# Side-chain substitutions in an antibody Fv modeled against a DUF6455 protein

An exposed methionine marked the site, projecting from a helix into a cluster of the antibody's aliphatic side chains. The target was a DUF6455 domain-containing protein from Rhodobacterales, and the binder was an antibody Fv. All structures, and every gain, loss or absence of change described here, were computed rather than measured.

Target sequence: MPGDRAQDACEEWDMPGTKTLKEHDALMTRMARLVGTDLEEAELRGDLSPEMRHDMLSRCVGCSAPQDCAHFLDTTNIAESTPDYCRNGMVLMALRDI

Starting Fv: VH: QVQLVQSGAEVKKPGESVKVSCKASGYTFTRDWMHWVRQAPGQGLEWMGWIDPYDGYTQYNEKFKGRVTITADKSTSTAYMELSSLRSEDTAVYYCARENGVLDYWGQGTTVTVSS VL: DIQMTQSPSSLSASVGDRVTITCKASQNILNLLAWYQQKPGKAPKLLISSASTLQSGVPSRFSGSGSGTDFTLTISSLQPEDFATYFCQQIILYPLTFGQGTKVEIK

The predicted pose of the binder on its target:
Amino acid sequence: MPGDRAQDACEEWDMPGTKTLKEHDALMTRMARLVGTDLEEAELRGDLSPEMRHDMLSRCVGCSAPQDCAHFLDTTNIAESTPDYCRNGMVLMALRDI
Amino acid sequence: QVQLVQSGAEVKKPGESVKVSCKASGYTFTRDWMHWVRQAPGQGLEWMGWIDPYDGYTQYNEKFKGRVTITADKSTSTAYMELSSLRSEDTAVYYCARENGVLDYWGQGTTVTVSS
Amino acid sequence: DIQMTQSPSSLSASVGDRVTITCKASQNILNLLAWYQQKPGKAPKLLISSASTLQSGVPSRFSGSGSGTDFTLTISSLQPEDFATYFCQQIILYPLTFGQGTKVEIK
């Protein structure tokens, strides 16, 4: 898979891979929290499977606006919805509204 | 006004490759992902993968991994899907579709016929 | 992979009829389901996102409902231009998957 290989998975460089996954997981978790979605609680309730979380992370890794995302997260205290560029916006809103 | 215009119909033999183009206009090509979806005659829709045109990052349906390559050319606002080692079951209409949360705009489709 | 199963596979109806099409997911997909309309020789057209959100320009006779695994598309009063094939699609897990389609034919 693209995320598992040298093109996407270099652990020591700023290439897509394990380092990128950890960075995007942090952005995703912060974005969820900002819009009122608790990913851990969703997992415990069974509304967010490990497969769903993995694919959310894949969408976040594929996002072309990580600096815009980080800036938004650093400058915004609460939000009613995700920015238009967030590929997980629909999923985060669905998880919040259940 | 969003528009996706695809290349013309193709007739191929088994073992060959096909490359279908999808030229986008009416929006910022690099801001939205482009998907490829195919439909065999009389059949349902089958997702093949997507590309982020900004950096070329892709995700493929595992069914096609190893045979499909999706690319994008930012300078021409054009996405491409190449399918190799063609088989008769690859006969289908191939669509590009823009994702804005959902697949909201689709190309007109490109018919690929694979026959011996 | 999430399997999407539509019912019925086809139906015959008259102009003015209320038409109901169902879509069942093999696992919980929240409300993350889209409905498409496809006419012969044409690309699919998005009708509904997030199970119930009507896309701009889609007539109000179309409505969607459901969450979890069971979803419904309803056409409240069928019009001549509504004879088409309808597909559901889940948008949460890769590979993205579509239902097999429901063909709505004129009676």
């Amino acid at each position: 898979m693209p995320g598992d290989r040298a093109q996407d998975a270099c652990e020591e460089w700023d290439m897509p891979g394990t380092k990128t996954l950890k960075e995007h997981d942090a952005l995703m978790t912060r974005m969820a929290r900002l819009v009122g979605t608790d990913l851990e609680e969703a997992e415990l309730r069974g509304d967010l499977s490990p497969e769903m979380r993995h694919d959310m992370l894949s969408r976040c890794v594929g996002c072309s606006a990580p600096q815009d995302c980080a800036h938004f997260l650093d400058t915004t205290n609460i939000a009613e919805s995700t920015p238009d560029y967030c590929r997980n916006g629909m999923v985060l809103m669905a998880l919040r509204d259940i | 006004q969003v528009q996706l215009v695809q290349s013309g119909a193709e007739v191929k033999k088994p073992g060959e490759s096909v490359k279908v183009s999808c030229k986008a206009s009416g929006y910022t090509f690099t801001r939205d992902w482009m998907h490829w979806v195919r439909q065999a005659p009389g059949q349902g829709l089958e997702w093949m993968g997507w590309i982020d045109p900004y950096d070329g990052y892709t995700q493929y349906n595992e069914k096609f991994k190893g045979r499909v390559t999706i690319t994008a050319d930012k300078s021409t606002s054009t996405a491409y899907m190449e399918l190799s080692s063609l088989r008769s079951e690859d006969t289908a209409v191939y669509y590009c579709a823009r994702e804005n949360g959902v697949l909201d705009y689709w190309g007109q489709g490109t018919t690929v016929t694979v026959s011996s | 992979d999430i399997q999407m199963t539509q019912s019925p596979s086809s139906l015959s109806a008259s102009v003015g009829d209320r038409v109901t099409i169902t879509c069942k997911a093999s696992q919980n997909i929240l409300n993350l389901l889209a409905w498409y309309q496809q006419k012969p020789g044409k690309a699919p057209k998005l009708l509904i996102s997030s199970a119930s959100t009507l896309q701009s320009g889609v007539p109000s006779r179309f409505s969607g409902s459901g969450s979890g695994t069971d979803f419904t598309l309803t056409i409240s009063s069928l019009q001549p231009e509504d004879f088409a094939t309808y597909f559901c699609q889940q948008i949460i897990l890769y590979p993205l998957t579509f239902g097999q389609g429901t063909k709505v034919e004129i009676k």

Residues were numbered sequentially along each chain, without an antibody numbering scheme. Binder residues carry the prefix VH or VL, and unprefixed residues belong to the target. Each candidate was made from, and compared with, the best design up to that point, termed the baseline.

## CDR-H1 and the helical face

The first candidate combined VH Arg31Lys with VL Leu30Met, which appeared in the model to leave binding unaffected. VH Lys31 kept the arginine's backbone hydrogen bond to Arg87, an interaction that needs no particular side chain. In CDR-L1, VL Met30 packed on Ala94 and Leu95 as leucine had, and also reached Ile98. The backbone hydrogen bond from VL Ile92 to Arg59 disappeared. With no net gain, the starting design remained the baseline.

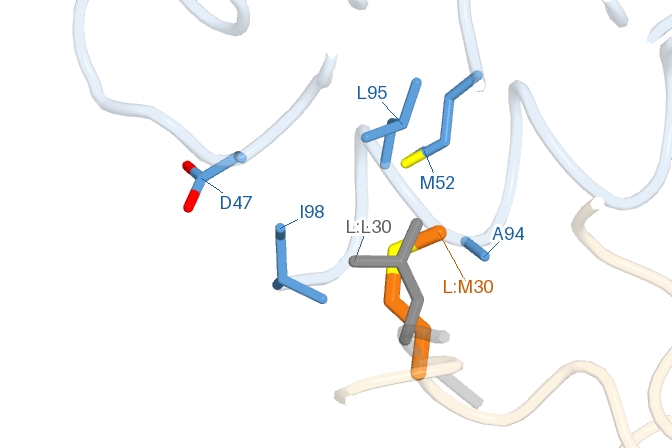
VL Leu30Met near Ala94, Leu95 and Ile98, with the old side chain in gray, the new one in orange and target residues in blue. The close-ups each come from a single predicted structure, whose polar contacts are dashed; the text counts only contacts that most of the models share.

When VH Arg31Tyr accompanied VL Leu30Met, binding was predicted to be poorer. The bond to Arg87 persisted, and VL Met30 made the same contacts as before. The difference from the preceding candidate pointed to tyrosine at VH 31, although the contacts did not reveal why.

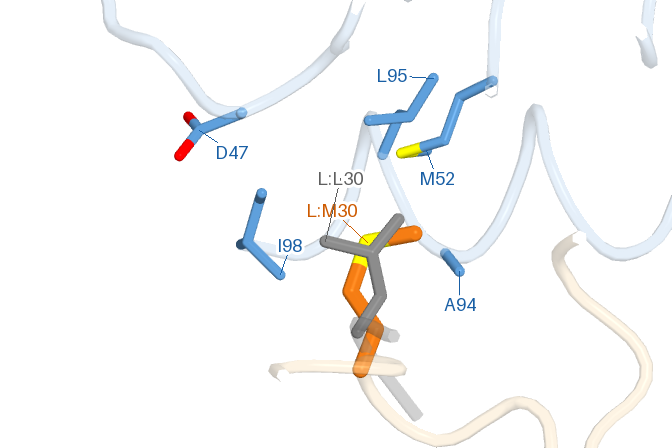
VL Leu30Met beside Asp47, Met52, Ala94, Leu95 and Ile98.

VH Arg31Phe with VL Leu93Trp made for an essentially unchanged binder in the prediction. VH Phe31 also kept the backbone bond, so an aromatic ring there was not necessarily harmful. In CDR-L3, VL Leu93 had packed on Glu51, Met52 and Asp55; tryptophan left Glu51 and added Met56 and Val91, while VL Tyr94 gained a hydrogen bond to Arg59. The larger side chain seemed to fit without net benefit, and neither substitution was kept.

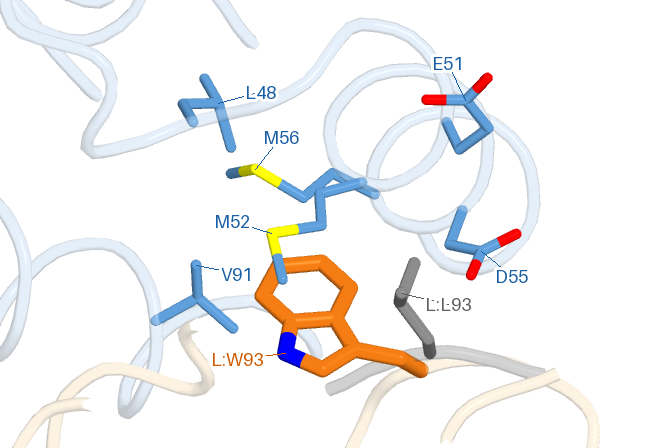
VL Leu93Trp among Glu51, Met52, Asp55, Met56 and Val91.

Following VH Tyr54Trp, VL Leu32Trp and VL Tyr94Asp, the modeled complex showed severely impaired binding. No reliable pose emerged. In the baseline, VH Tyr54 had rested on Ser64, VL Leu32 on Met90, Val91 and Ala94, and VL Tyr94 on Asp55 and Arg59. Tryptophan may have crowded the Met90 patch, and aspartate may have been repelled by Asp55, but the effects could not be separated.

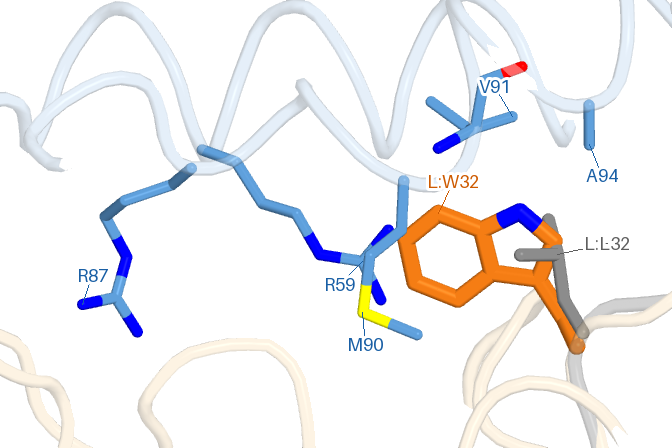
VL Leu32Trp with Arg59, Arg87, Met90, Val91 and Ala94.

Modeled next were VH Trp33Phe, VL Leu30Pro and VL Ser50Arg, which together appeared to impair binding greatly. The Fv could not be placed with confidence. VH Trp33 had spanned Arg59, Gly62 and Arg87, a surface that a smaller ring would cover less fully. Proline may have distorted CDR-L1 at its contact with Ala94 and Leu95, and arginine brought bulk and charge to where VL Ser50 had only grazed Met90. Any of these could have contributed.

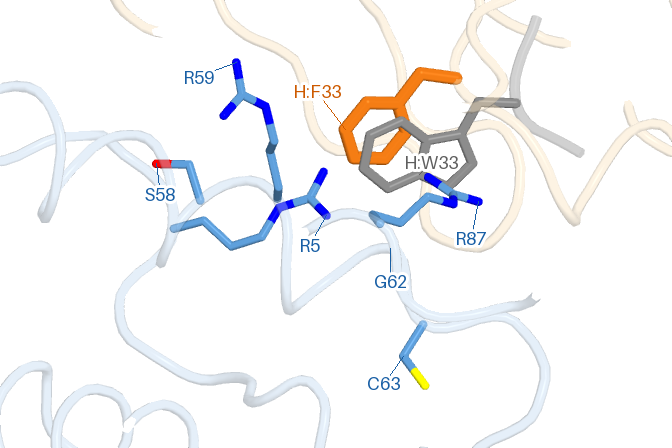
VH Trp33Phe near Arg59, Gly62 and Arg87.

With VL Leu30Gln alone, predicted binding was far poorer. The packing of leucine on Ala94 and Leu95 gave way to an unresolved pose. Glutamine resembles the tolerated methionine in length but ends in a polar amide, which suggested that this patch needed a nonpolar partner.

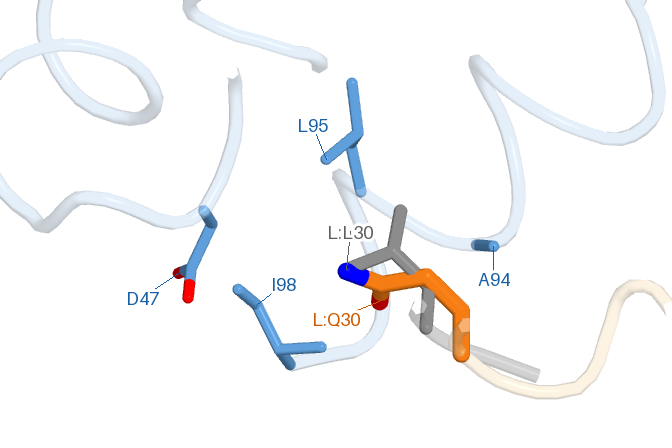
VL Leu30Gln facing Asp47, Ala94, Leu95 and Ile98.

## CDR-H2 and the CDR3 loops

VH Tyr54Gly made for a better predicted binder. Tyrosine had packed on Ser64, whereas glycine scarcely reached it and the neighboring VH Asp55 took up the contact. Removing the ring may have let CDR-H2 settle closer to the target, or glycine may have eased the loop's turn. This candidate became the baseline.

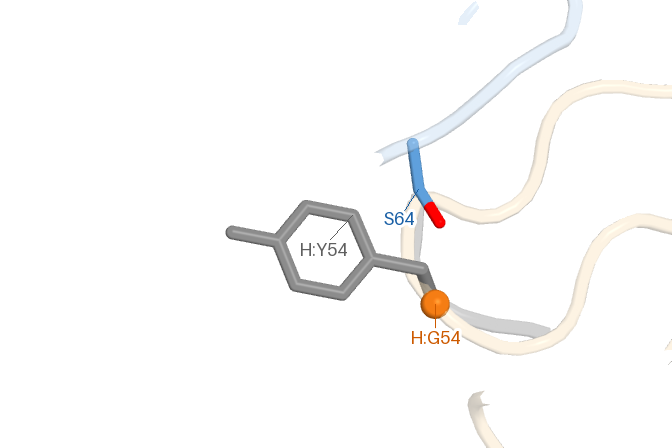
VH Tyr54Gly next to Ser64.

Following VL Ile92Asp, the modeled complex showed greatly impaired binding. Isoleucine had packed on Met52 and Val91 while its backbone bonded to Arg59; with aspartate, no dependable pose was found. Burying a carboxylate against nonpolar side chains was probably costly, despite the arginine nearby.

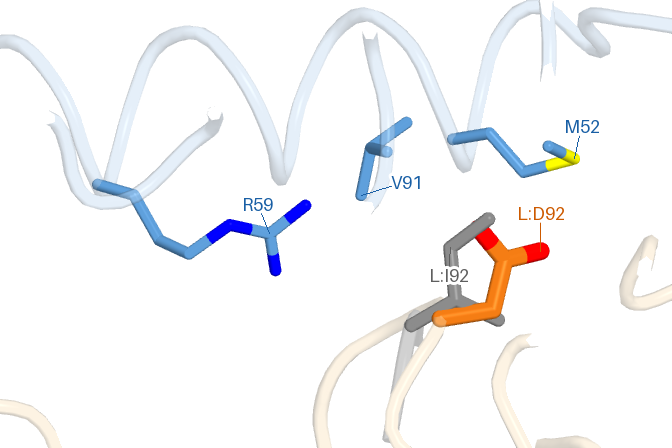
VL Ile92Asp, laid onto the earlier design's pose, with Met52, Arg59 and Val91.

The next model carried VH Asp52Thr, VH Asp55Glu and VH Tyr57Phe, and binding appeared unaffected. VH Asp52 had hydrogen-bonded to Ser64, whereas threonine only brushed Gly62. VH Glu55 still packed on Ser64 but lacked the aspartate's salt bridge to Arg5. VH Phe57 retained Gly62 while losing Pro2, Gly3, Arg5 and Val61, and VL Ile92 lost Val91. These contacts therefore seemed dispensable or readily offset. The baseline was unchanged.

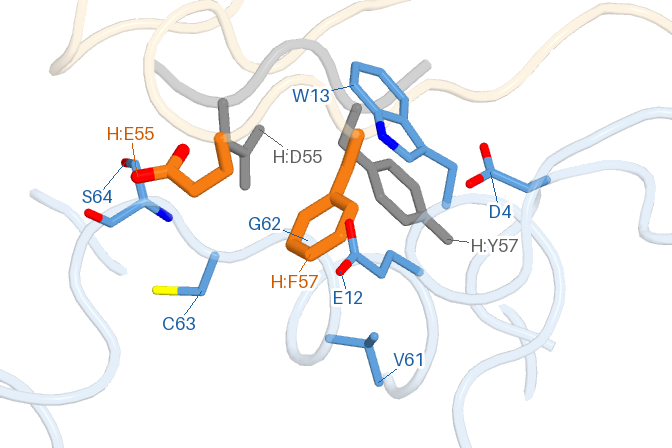
VH Tyr57Phe and VH Asp55Glu near Val61, Gly62, Cys63 and Ser64.

If VH Glu99Thr was introduced, binding was expected to be much poorer. This CDR-H3 glutamate had formed both a salt bridge and a backbone hydrogen bond with Arg87, and without it the pose became uncertain. Threonine is shorter and uncharged, so the loss plausibly reflected a need for an acid long enough to reach the arginine.

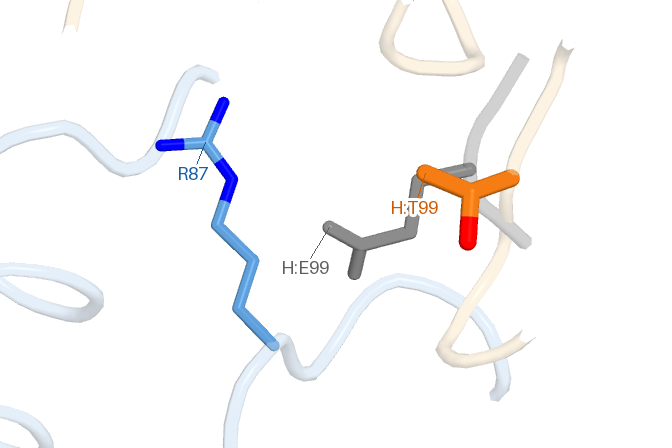
VH Glu99Thr opposite Arg87.

## The rim of the site

VH Tyr57His, VL Leu30Tyr and VL Tyr94Lys together made for a far worse binder in the model. No credible arrangement of the complex was obtained. VH Tyr57 had covered Val61, Gly62 and the target's N-terminal segment, and VL Leu30 had contacted Met52, Ala94 and Leu95. Lysine at VL 94 might have paired with Asp55, but it also placed a positive charge near Arg59 and removed the ring that had packed on both.

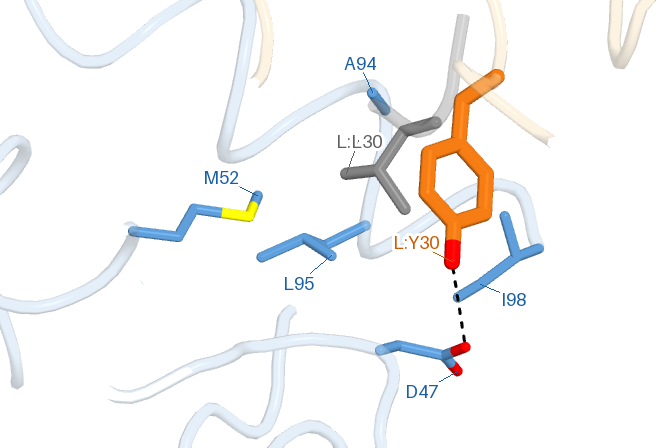
VL Leu30Tyr with Asp47, Met52, Ala94, Leu95 and Ile98.

Following VL Leu30Tyr on its own, the complex showed impaired predicted binding. Tyrosine left Met52, Ala94 and Leu95 to pack on Asp47 and Ile98 and hydrogen-bond to the Asp47 backbone, while VL Ile92 lost Val91. The new bond apparently did not repay the lost nonpolar packing. This milder loss implied that the other substitutions had contributed to the preceding result.

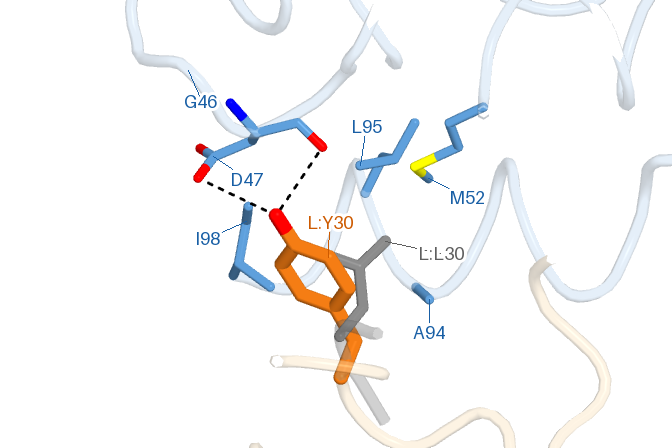
VL Leu30Tyr near Gly46, Asp47, Ala94, Leu95 and Ile98.

Modeling VH Asp52Tyr, VH Tyr57Asn and VL Ile92Leu indicated sharply impaired binding. The pose was too uncertain to assign contacts. Tyrosine may have been too large for the space where VH Asp52 had bonded to Ser64, asparagine offered less surface than VH Tyr57, and leucine altered the branching against Met52 and Val91. No single cause could be identified.

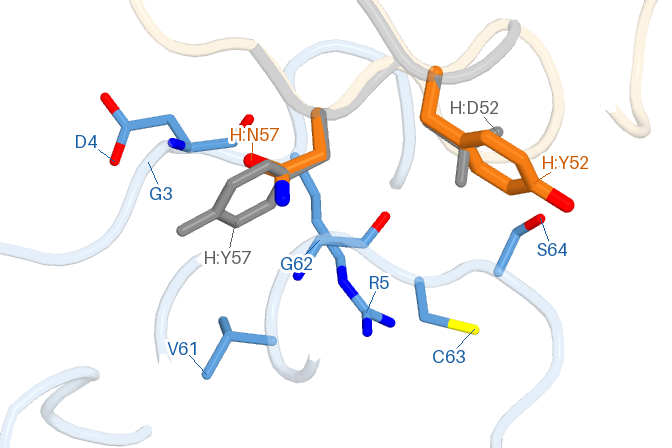
VH Tyr57Asn and VH Asp52Tyr, laid onto the earlier design's pose, near Val61, Gly62, Cys63 and Ser64.

## The heavy chain around Gly62 and Arg87

With VH Tyr57Arg and VH Gly101Gln, binding was predicted to be better, and the pose shifted. VH Arg57 kept Val61, gave up the tyrosine's other contacts and hydrogen-bonded to the Ser58 backbone, though it lay near the like-charged Arg87. In CDR-H3, VH Gly101 had hardly met Met90; glutamine packed on Arg87, Gly89 and Met90 and bonded to the backbone of the latter two.

Arg87 exchanged its salt bridge with VH Asp32 for one with VH Asp52. VH Trp33 moved off Gly62 and Arg87 toward Ser58, and VL Leu30 reached Asp47. Filling the space at VH 101 was a plausible benefit, but neither substitution was tested alone. Both entered the baseline.

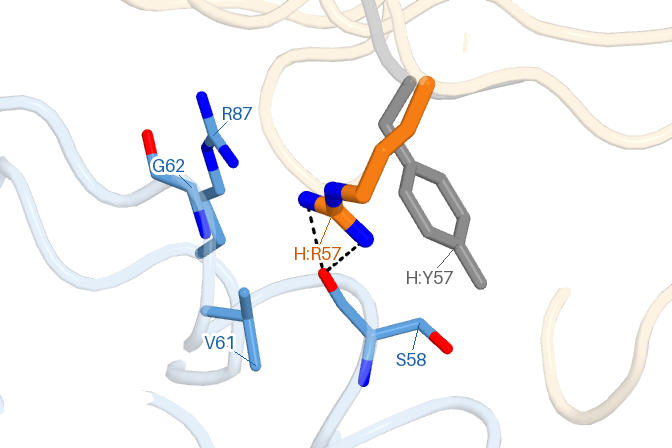
VH Tyr57Arg, with the old binder laid onto the new pose, near Ser58, Val61, Gly62 and Arg87.

VH Trp33Phe, VH Arg57Phe and VH Glu99Asp made for a much worse predicted binder. VH Phe33 packed on Arg59, Gly62 and Arg87 in place of tryptophan's Ser58 and Arg59, and VH Phe57 kept Val61 but lost the Ser58 bond. VH Glu99 had paired with Arg59 in the shifted pose, whereas aspartate found no stable partner. VL Leu30 also lost Asp47, and VL Ser49 lost Met90. The result was consistent with a need for length as well as charge at VH 99, although the other substitutions may have shared responsibility.

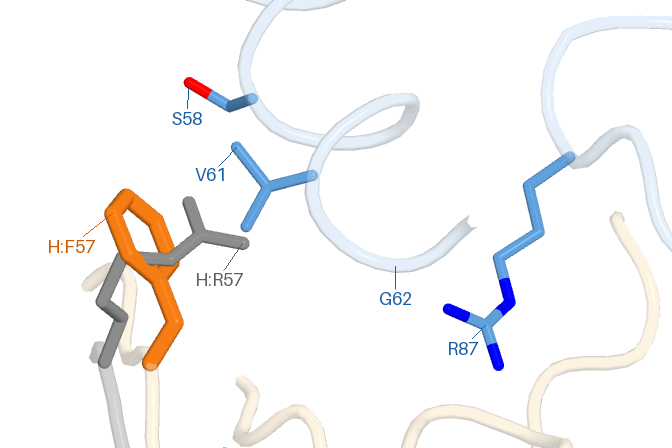
VH Arg57Phe near Ser58, Val61, Gly62 and Arg87.

Following VH Asp52Ser, VH Asp55Val and VH Gly56Asp, the modeled complex showed improved binding. VH Ser52 gave up the salt bridge to Arg87 but packed on Gly62 and bonded to its backbone. VH Val55 packed on Gly62, which aspartate had only skimmed, while VH 56 made no lasting contact before or after.

VH Trp33 left Ser58 and returned to Gly62, adding a hydrogen bond to its backbone. VH Arg31 moved its backbone bond from Arg87 to Ser64, and VH Arg57 released Ser58. Compact side chains probably suited the backbone exposed at Gly62, though the individual contributions were unresolved. All three substitutions were retained.

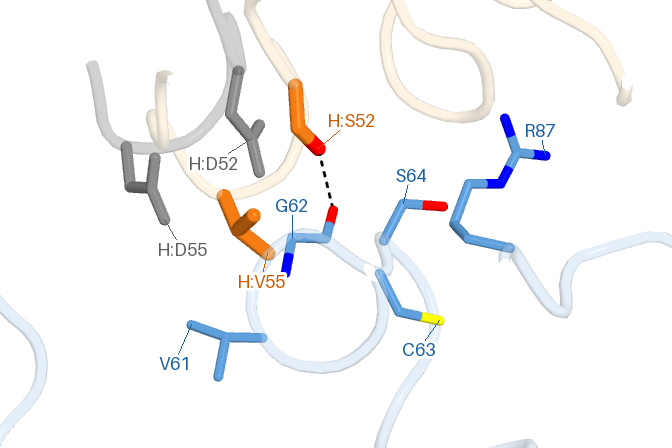
VH Asp52Ser and VH Asp55Val near Val61, Gly62, Cys63, Ser64 and Arg87.

## The interface as a whole

This last candidate was the best overall, with a confidently modeled interface and far better predicted binding than the starting Fv. It carried Asp52Ser, Tyr54Gly, Asp55Val, Gly56Asp, Tyr57Arg and Gly101Gln in VH, and an unchanged VL.

Final Fv: VH: QVQLVQSGAEVKKPGESVKVSCKASGYTFTRDWMHWVRQAPGQGLEWMGWISPGVDRTQYNEKFKGRVTITADKSTSTAYMELSSLRSEDTAVYYCARENQVLDYWGQGTTVTVSS VL: DIQMTQSPSSLSASVGDRVTITCKASQNILNLLAWYQQKPGKAPKLLISSASTLQSGVPSRFSGSGSGTDFTLTISSLQPEDFATYFCQQIILYPLTFGQGTKVEIK

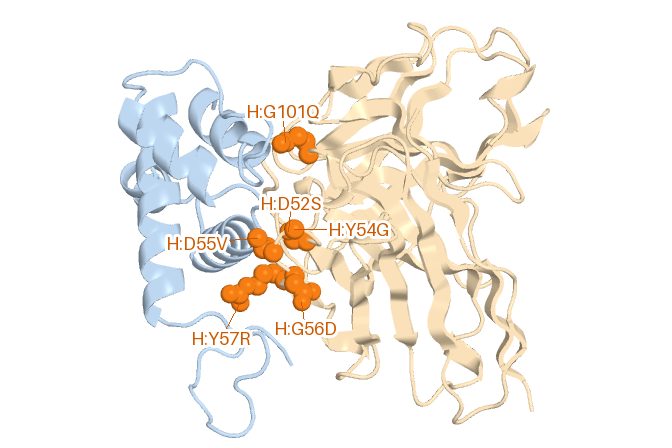
The final complex, with the target in pale blue, the binder in pale orange and side chains that differ from the start as orange spheres.

On the helical face, the predictions favored aliphatic side chains: VL Leu30 on Ala94 and Leu95, VL Ile92 on Met52, and VL Leu32, VL Ile91 and VH Val102 around Met90. VL Leu93 and VL Tyr94 continued the packing across Asp55.

Around Arg87, they favored a long acid at VH 99, which formed a salt bridge alongside VH Asp32, with VH Trp33 spanning Arg59, Gly62 and Arg87. The best combination also placed VH Gln101 on Met90, bonded to the backbone of Asp84 and Cys86, and VH Arg57 on Val61. Beside Gly62 and Ser64, it used glycine at VH 54 and compact residues at VH 52 and VH 55.

The predictions argued most directly against glutamine or tyrosine at VL 30, an acid at VL 92, and removal of the VH 99 glutamate. Added bulk at VL 32 or VH 52, charge at VL 94 and a smaller ring at VH 33 also warranted caution, although each was disfavored only in combination with other substitutions.